The target was a transporter-associated domain-containing protein from a Gammaproteobacteria bacterium.

Target sequence: MDIMPQADGTFMLEGSMMIRDINRRIDWDLPTDGPKTLSGLILETAQSIPESNVGITIGPYRLETVLIKDNVVKMAKAERIELETDEEEEED

Starting minibinder sequence: LKPGERRRFIRRDRNGKETPVEVYPATEEYTEDEIVRFMLGLRARKQARVLETEPELRRAQDRLARGGATIDEVERLNDRLEAARAAQ

All structures, and all verdicts on whether a mutation strengthened, weakened or maintained binding, came from computation rather than measurement.

Trial 1 introduced Tyr30Phe/Glu54His/Ala84Val into the binder and gave a large predicted gain. Loop residue 30 kept its packing against target Val66 but, without its hydroxyl, lost a hydrogen bond to target Lys77. Positions 54 and 84 made no lasting target contact before or after. Elsewhere, binder Arg43 gained a salt bridge to target Glu14, and binder Ile35 and Ile71 met target Leu67, while a few other contacts lapsed. No single mutation could be credited, and all three entered the parent sequence.

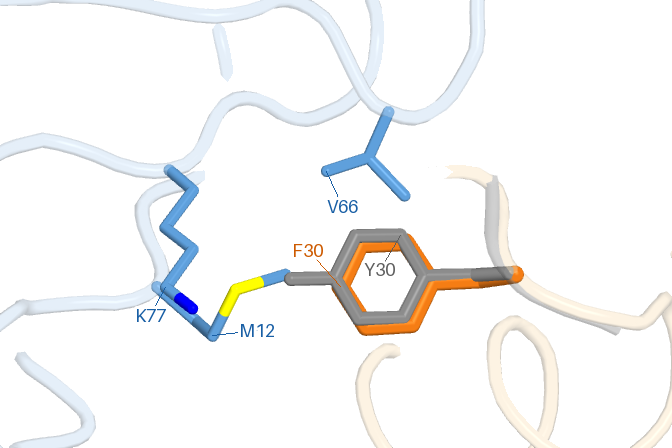
Tyr30Phe near target Met12, Val66 and Lys77, with the old side chain in gray, the new one in orange and target residues in blue. These views use one predicted model apiece and draw its polar contacts as dashes; a bond that most other predictions lack is treated as absent in the text.

Trial 2, Glu29Gln/Phe38Leu/Arg63Ala, left predicted binding about the same. In the binder's first helix, Leu38 still lay against target Met12 and Met75 but did not reach Met4 as the larger ring had. Binder Gln29 only grazed target Asn53, and position 63 stayed out of contact. The parent sequence was kept.

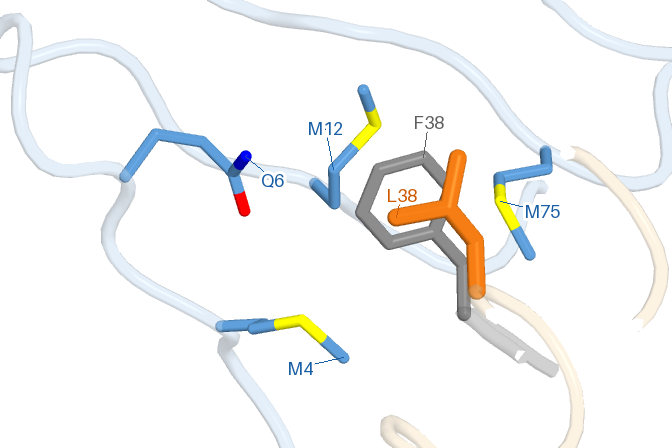
Phe38Leu with target Met4, Gln6, Met12 and Met75.

In trial 3, Gln61Trp was predicted to improve binding. Neither side chain at this site in the binder's second helix held a contact with the target. Binder Arg11 gained a salt bridge to target Glu44 and binder Leu42 packed against target Met12, while binder Lys46 lost its salt bridge to target Glu14. The effect may have come through the binder's own fold, but the contacts did not establish a cause. Trp61 was carried forward.

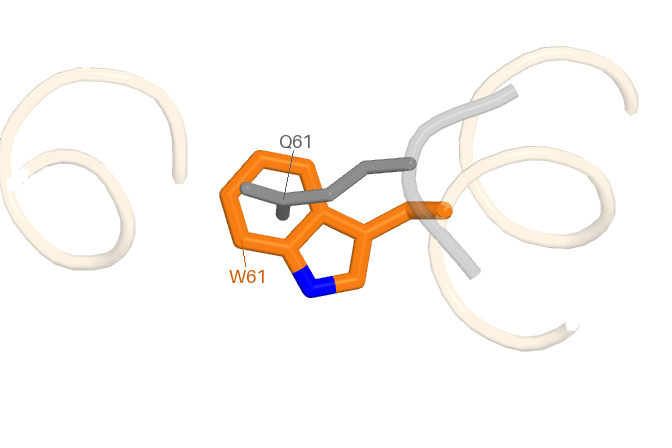
Gln61Trp, with no target residue near enough to draw.

Predicted binding was weaker with Arg43Asn in trial 4. Arg43, in the binder's first helix, had packed against target Glu14 and formed a salt bridge with it, whereas the short, neutral asparagine scarcely reached it. Binder Lys46 took up a salt bridge to Glu14, but binder Leu42 lost contact with target Met12 and Glu14. A long, positive side chain therefore seemed to suit position 43, and arginine was retained.

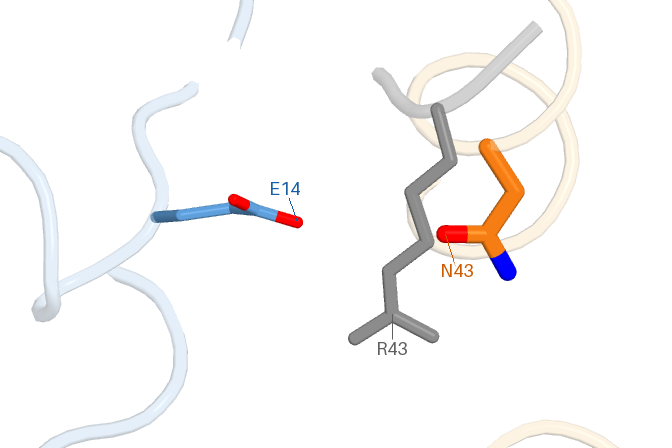
Arg43Asn with target Glu14.

Trial 5 tested Asn78Phe, which brought a predicted gain. Position 78, in the binder's third helix, had no persistent target contact with either residue. Nearby, binder Glu75 gained packing and a salt bridge with target Lys69, and binder Leu42 reached target Met75. Phenylalanine may have helped seat this helix, though that was only an inference. It joined the parent sequence.

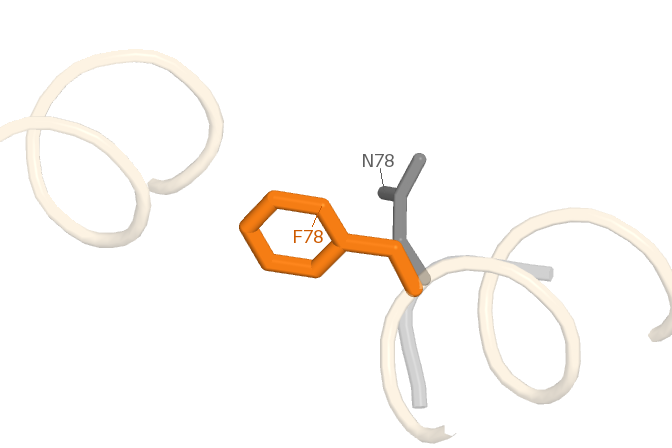
Asn78Phe, with no target residue close enough to show.

Val23Asp/Tyr24Pro/Pro25Val, in trial 6, caused a large predicted loss. These residues lay in the binder's second strand, which paired with a target strand. Val23 had packed against target Thr45, Ala46 and Ile56, but the charged aspartate merely brushed Gly55. Proline, which has no amide hydrogen, lost Tyr24's backbone bond to target Gly55, along with its bond to Glu64. Binder Val25 bonded to Gly55 instead, and binder Thr27 replaced Ala26 opposite target Asn53, suggesting that the pairing had slipped by a residue. The set was discarded.

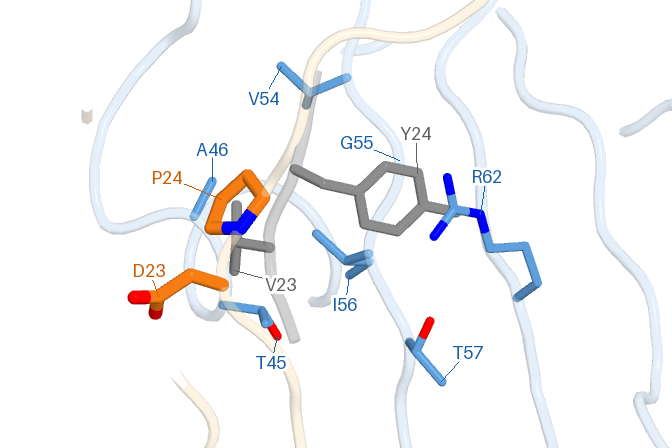
Tyr24Pro and Val23Asp with target Thr45, Ala46, Val54, Gly55, Ile56, Thr57 and Arg62.

Trial 7 made Phe38Leu alone, and predicted binding was essentially unchanged. This time leucine reached target Met4, Met12 and Met75, just as phenylalanine did. These flexible, nonpolar methionines apparently accepted an aliphatic partner as readily as an aromatic one. The parent sequence kept Phe38.

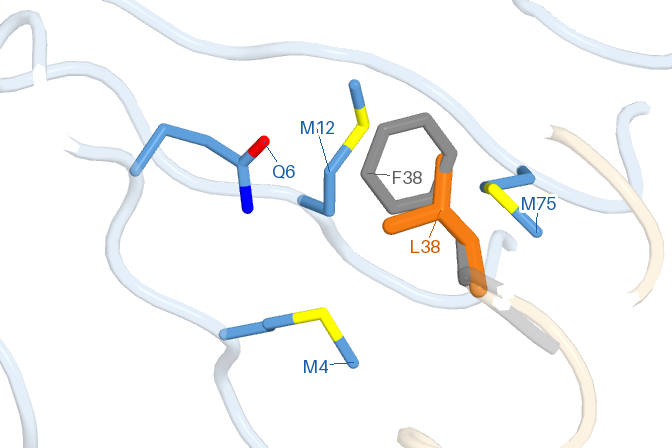
Phe38Leu among target Met4, Gln6, Met12 and Met75.

In trial 8, Pro20Gly/Glu28Phe/Arg43Asp was predicted to impair binding. Binder Gly20 preserved the backbone bond to target Gly59. In the loop, binder Phe28 packed against target Glu64 and Lys77 but gave up the salt bridge to Lys77. Binder Asp43 put a negative charge beside target Glu14, where arginine had supplied a positive one. That reversal was a plausible cause, consistent with trial 4, though it was not isolated. None of the mutations was kept.

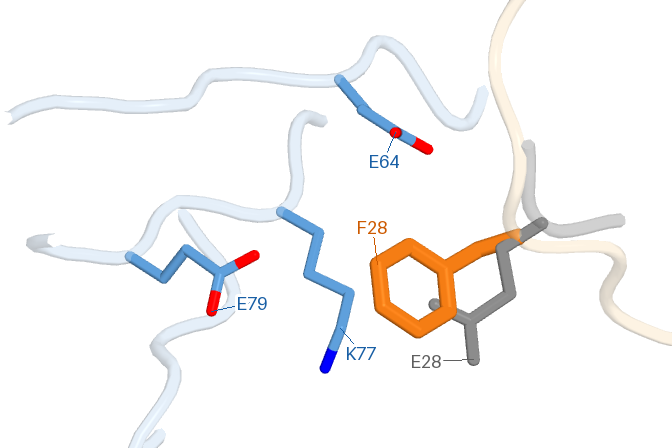
Glu28Phe with target Glu64, Lys77 and Glu79.

Tyr24Trp gave weaker predicted binding in trial 9. The binder's backbone bond to target Gly55 survived, as did packing against Gly55 and Arg62. However, tryptophan lost tyrosine's packing against target Ile56 and Glu64 and its hydrogen bond to Glu64. The site seemed to favor the smaller, hydroxyl-bearing ring, and Tyr24 stayed.

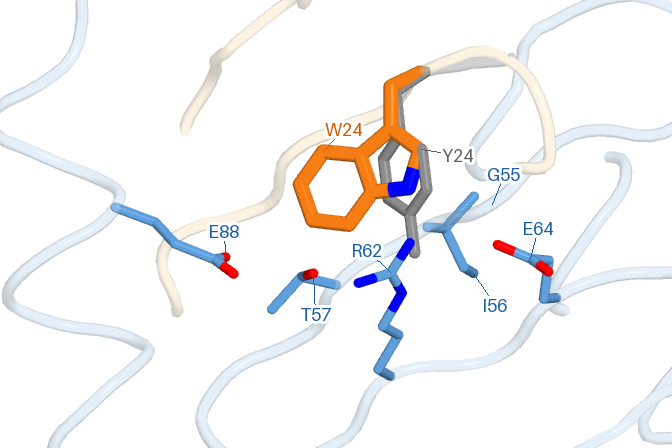
Tyr24Trp with target Gly55, Ile56, Thr57, Arg62, Glu64 and Glu88.

Trial 10, Glu75Asp, made no appreciable difference to predicted binding. The shorter acid in the binder's third helix kept the salt bridge to target Lys69, while losing its packing there and the bridge to Lys74. A negative charge near Lys69 may have been sufficient. The parent sequence stood.

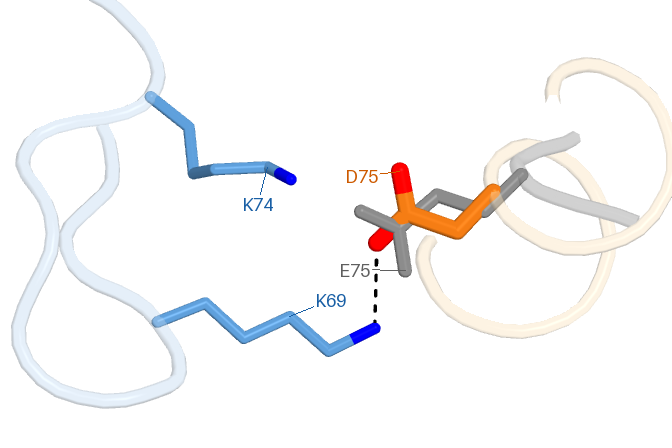
Glu75Asp with target Lys69 and Lys74.

Predicted binding held steady with Arg14Lys/Arg37Lys/Phe38Leu in trial 11. Binder Lys14 reproduced arginine's packing and backbone hydrogen bond with target Asp33, and position 37 remained clear of the target. Binder Leu38 again covered target Met4, Met12 and Met75. These conservative mutations preserved the chemistry of each site, and were not adopted.

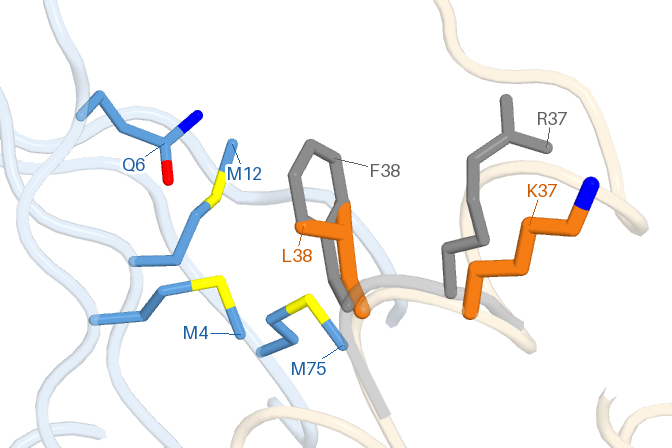
Phe38Leu and Arg37Lys with target Met4, Gln6, Met12 and Met75.

Trial 12 combined Lys17Leu/Val21Phe/Glu75Pro and produced a predicted loss. Binder residue 17 gave up a marginal contact with target Asp29. In the second strand, binder Phe21 added target Thr45 to its packing against Ile58, but neighboring Pro20 lost its backbone bond to target Gly59. Binder Pro75 abandoned the salt bridges to target Lys69 and Lys74 and may also have distorted its helix. Either the strand or the helix change could have been responsible, and the set was dropped.

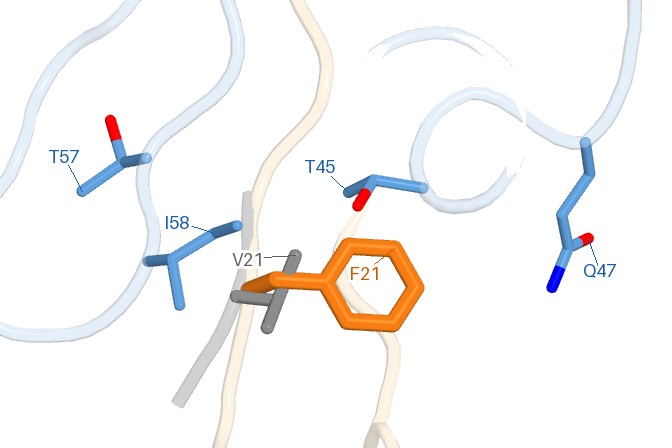
Val21Phe with target Thr45, Gln47, Thr57 and Ile58.

With Asp13Pro/Pro20Met/Phe30Val in trial 13, predicted binding was much weaker. Binder Pro13 packed against target Asp33, but adjacent Arg14 lost its backbone bond to that residue. Binder Met20 lost the backbone bond to target Gly59 and only skimmed Thr57, Ile58 and Gly59. Binder Val30 still contacted target Val66. The lost backbone bonds suggested a disturbed pair of binder strands, though the contacts did not readily explain so large a drop. The parent sequence was retained.

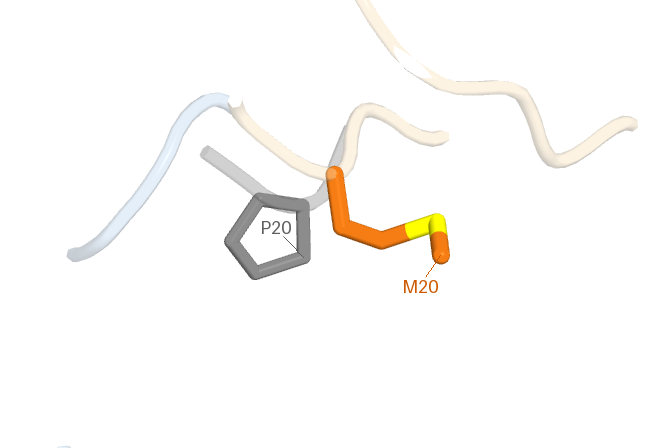
Pro20Met, with no target residue within drawing range.

Trial 14 tested Arg14Lys alone, with a neutral predicted outcome. Lysine still rested against target Asp33, although the loop's backbone bond to it was absent, as was the packing of binder Phe9 against target Thr45. Neither contact appeared essential, and Arg14 remained.

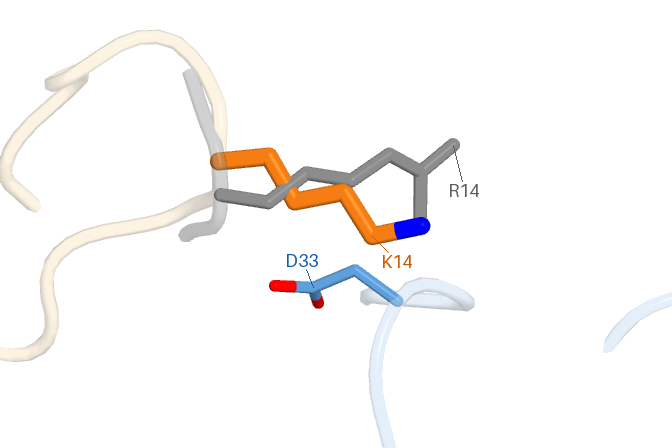
Arg14Lys with target Asp33.

Phe9His, in trial 15, left predicted binding roughly level. In the binder's first strand, histidine traded nonpolar packing against target Thr45 for a hydrogen bond to its backbone and contact with Gln47. Binder Val21 picked up Thr45, while binder Thr19 left target Ile58 and binder Pro20 lost its bond to target Gly59. These shifts may have balanced out, and they suggested that the Gly59 bond could be spared. Phe9 was kept.

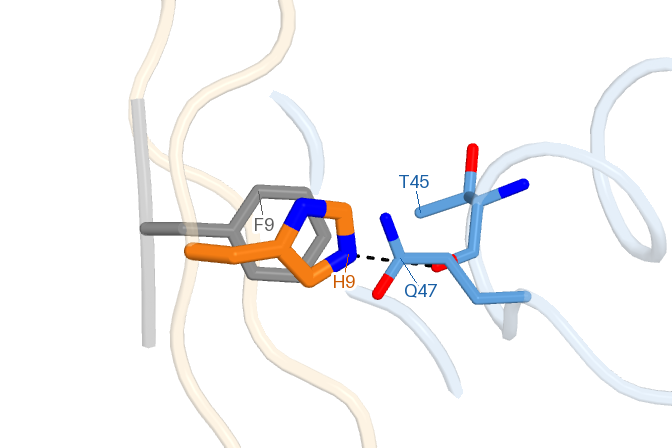
Phe9His with target Thr45 and Gln47.

In trial 16, Arg11Gly/Glu22Leu/Glu28Ile was predicted to weaken binding. Glycine removed binder Arg11's packing against target Pro31 and its salt bridges to Asp33 and Glu44, and binder Arg14 shifted toward target Asp29. Binder Leu22 kept the backbone bond to target Thr57. Binder Ile28 touched target Lys77 but could not pair with its charge. The lost salt bridges were a likely cause, although their separate contributions were unresolved. The mutations were not kept.

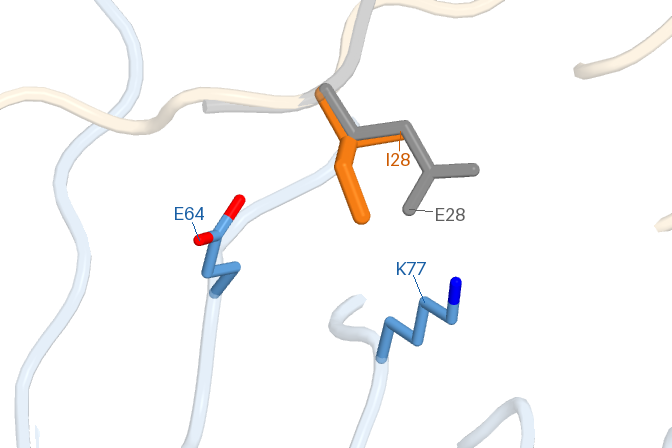
Glu28Ile with target Glu64 and Lys77.

The best design was the one from trial 5, carrying Tyr30Phe/Glu54His/Gln61Trp/Asn78Phe/Ala84Val. Its predicted binding was much stronger than that of the starting sequence, and its interface was modelled with confidence.

Final sequence: LKPGERRRFIRRDRNGKETPVEVYPATEEFTEDEIVRFMLGLRARKQARVLETHPELRRAWDRLARGGATIDEVERLFDRLEAVRAAQ

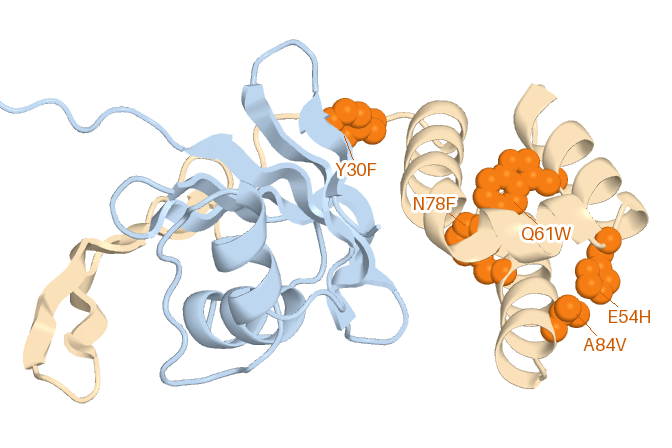
The final complex, with the target in pale blue, the binder in pale orange and side chains that differ from the start as orange spheres.

Overall, the predictions favored a binder strand and adjoining loop paired with the target backbone at Asn53, Gly55 and Thr57. That strand was best served by a nonpolar residue at binder position 23, facing target Thr45, Ala46 and Ile56, and by tyrosine at 24, reaching target Glu64. The target's methionine patch took phenylalanine or leucine at binder position 38, alongside Leu42, and target Val66 was covered by binder Phe30 and Ile35.

Around these sites, the predictions favored complementary charges. The clearest case was binder Arg43 opposite target Glu14. Support came only from combined mutations for binder Arg11 near target Asp33 and Glu44, binder Glu28 near target Lys77, and an acid at binder position 75 near target Lys69. Large aromatic residues at binder positions 61 and 78 also improved predicted binding without steadily touching the target. Best avoided were tryptophan at 24 and a short neutral or acidic residue at 43 and, less certainly, a charge at 23 or new prolines in the contacting strands and helices.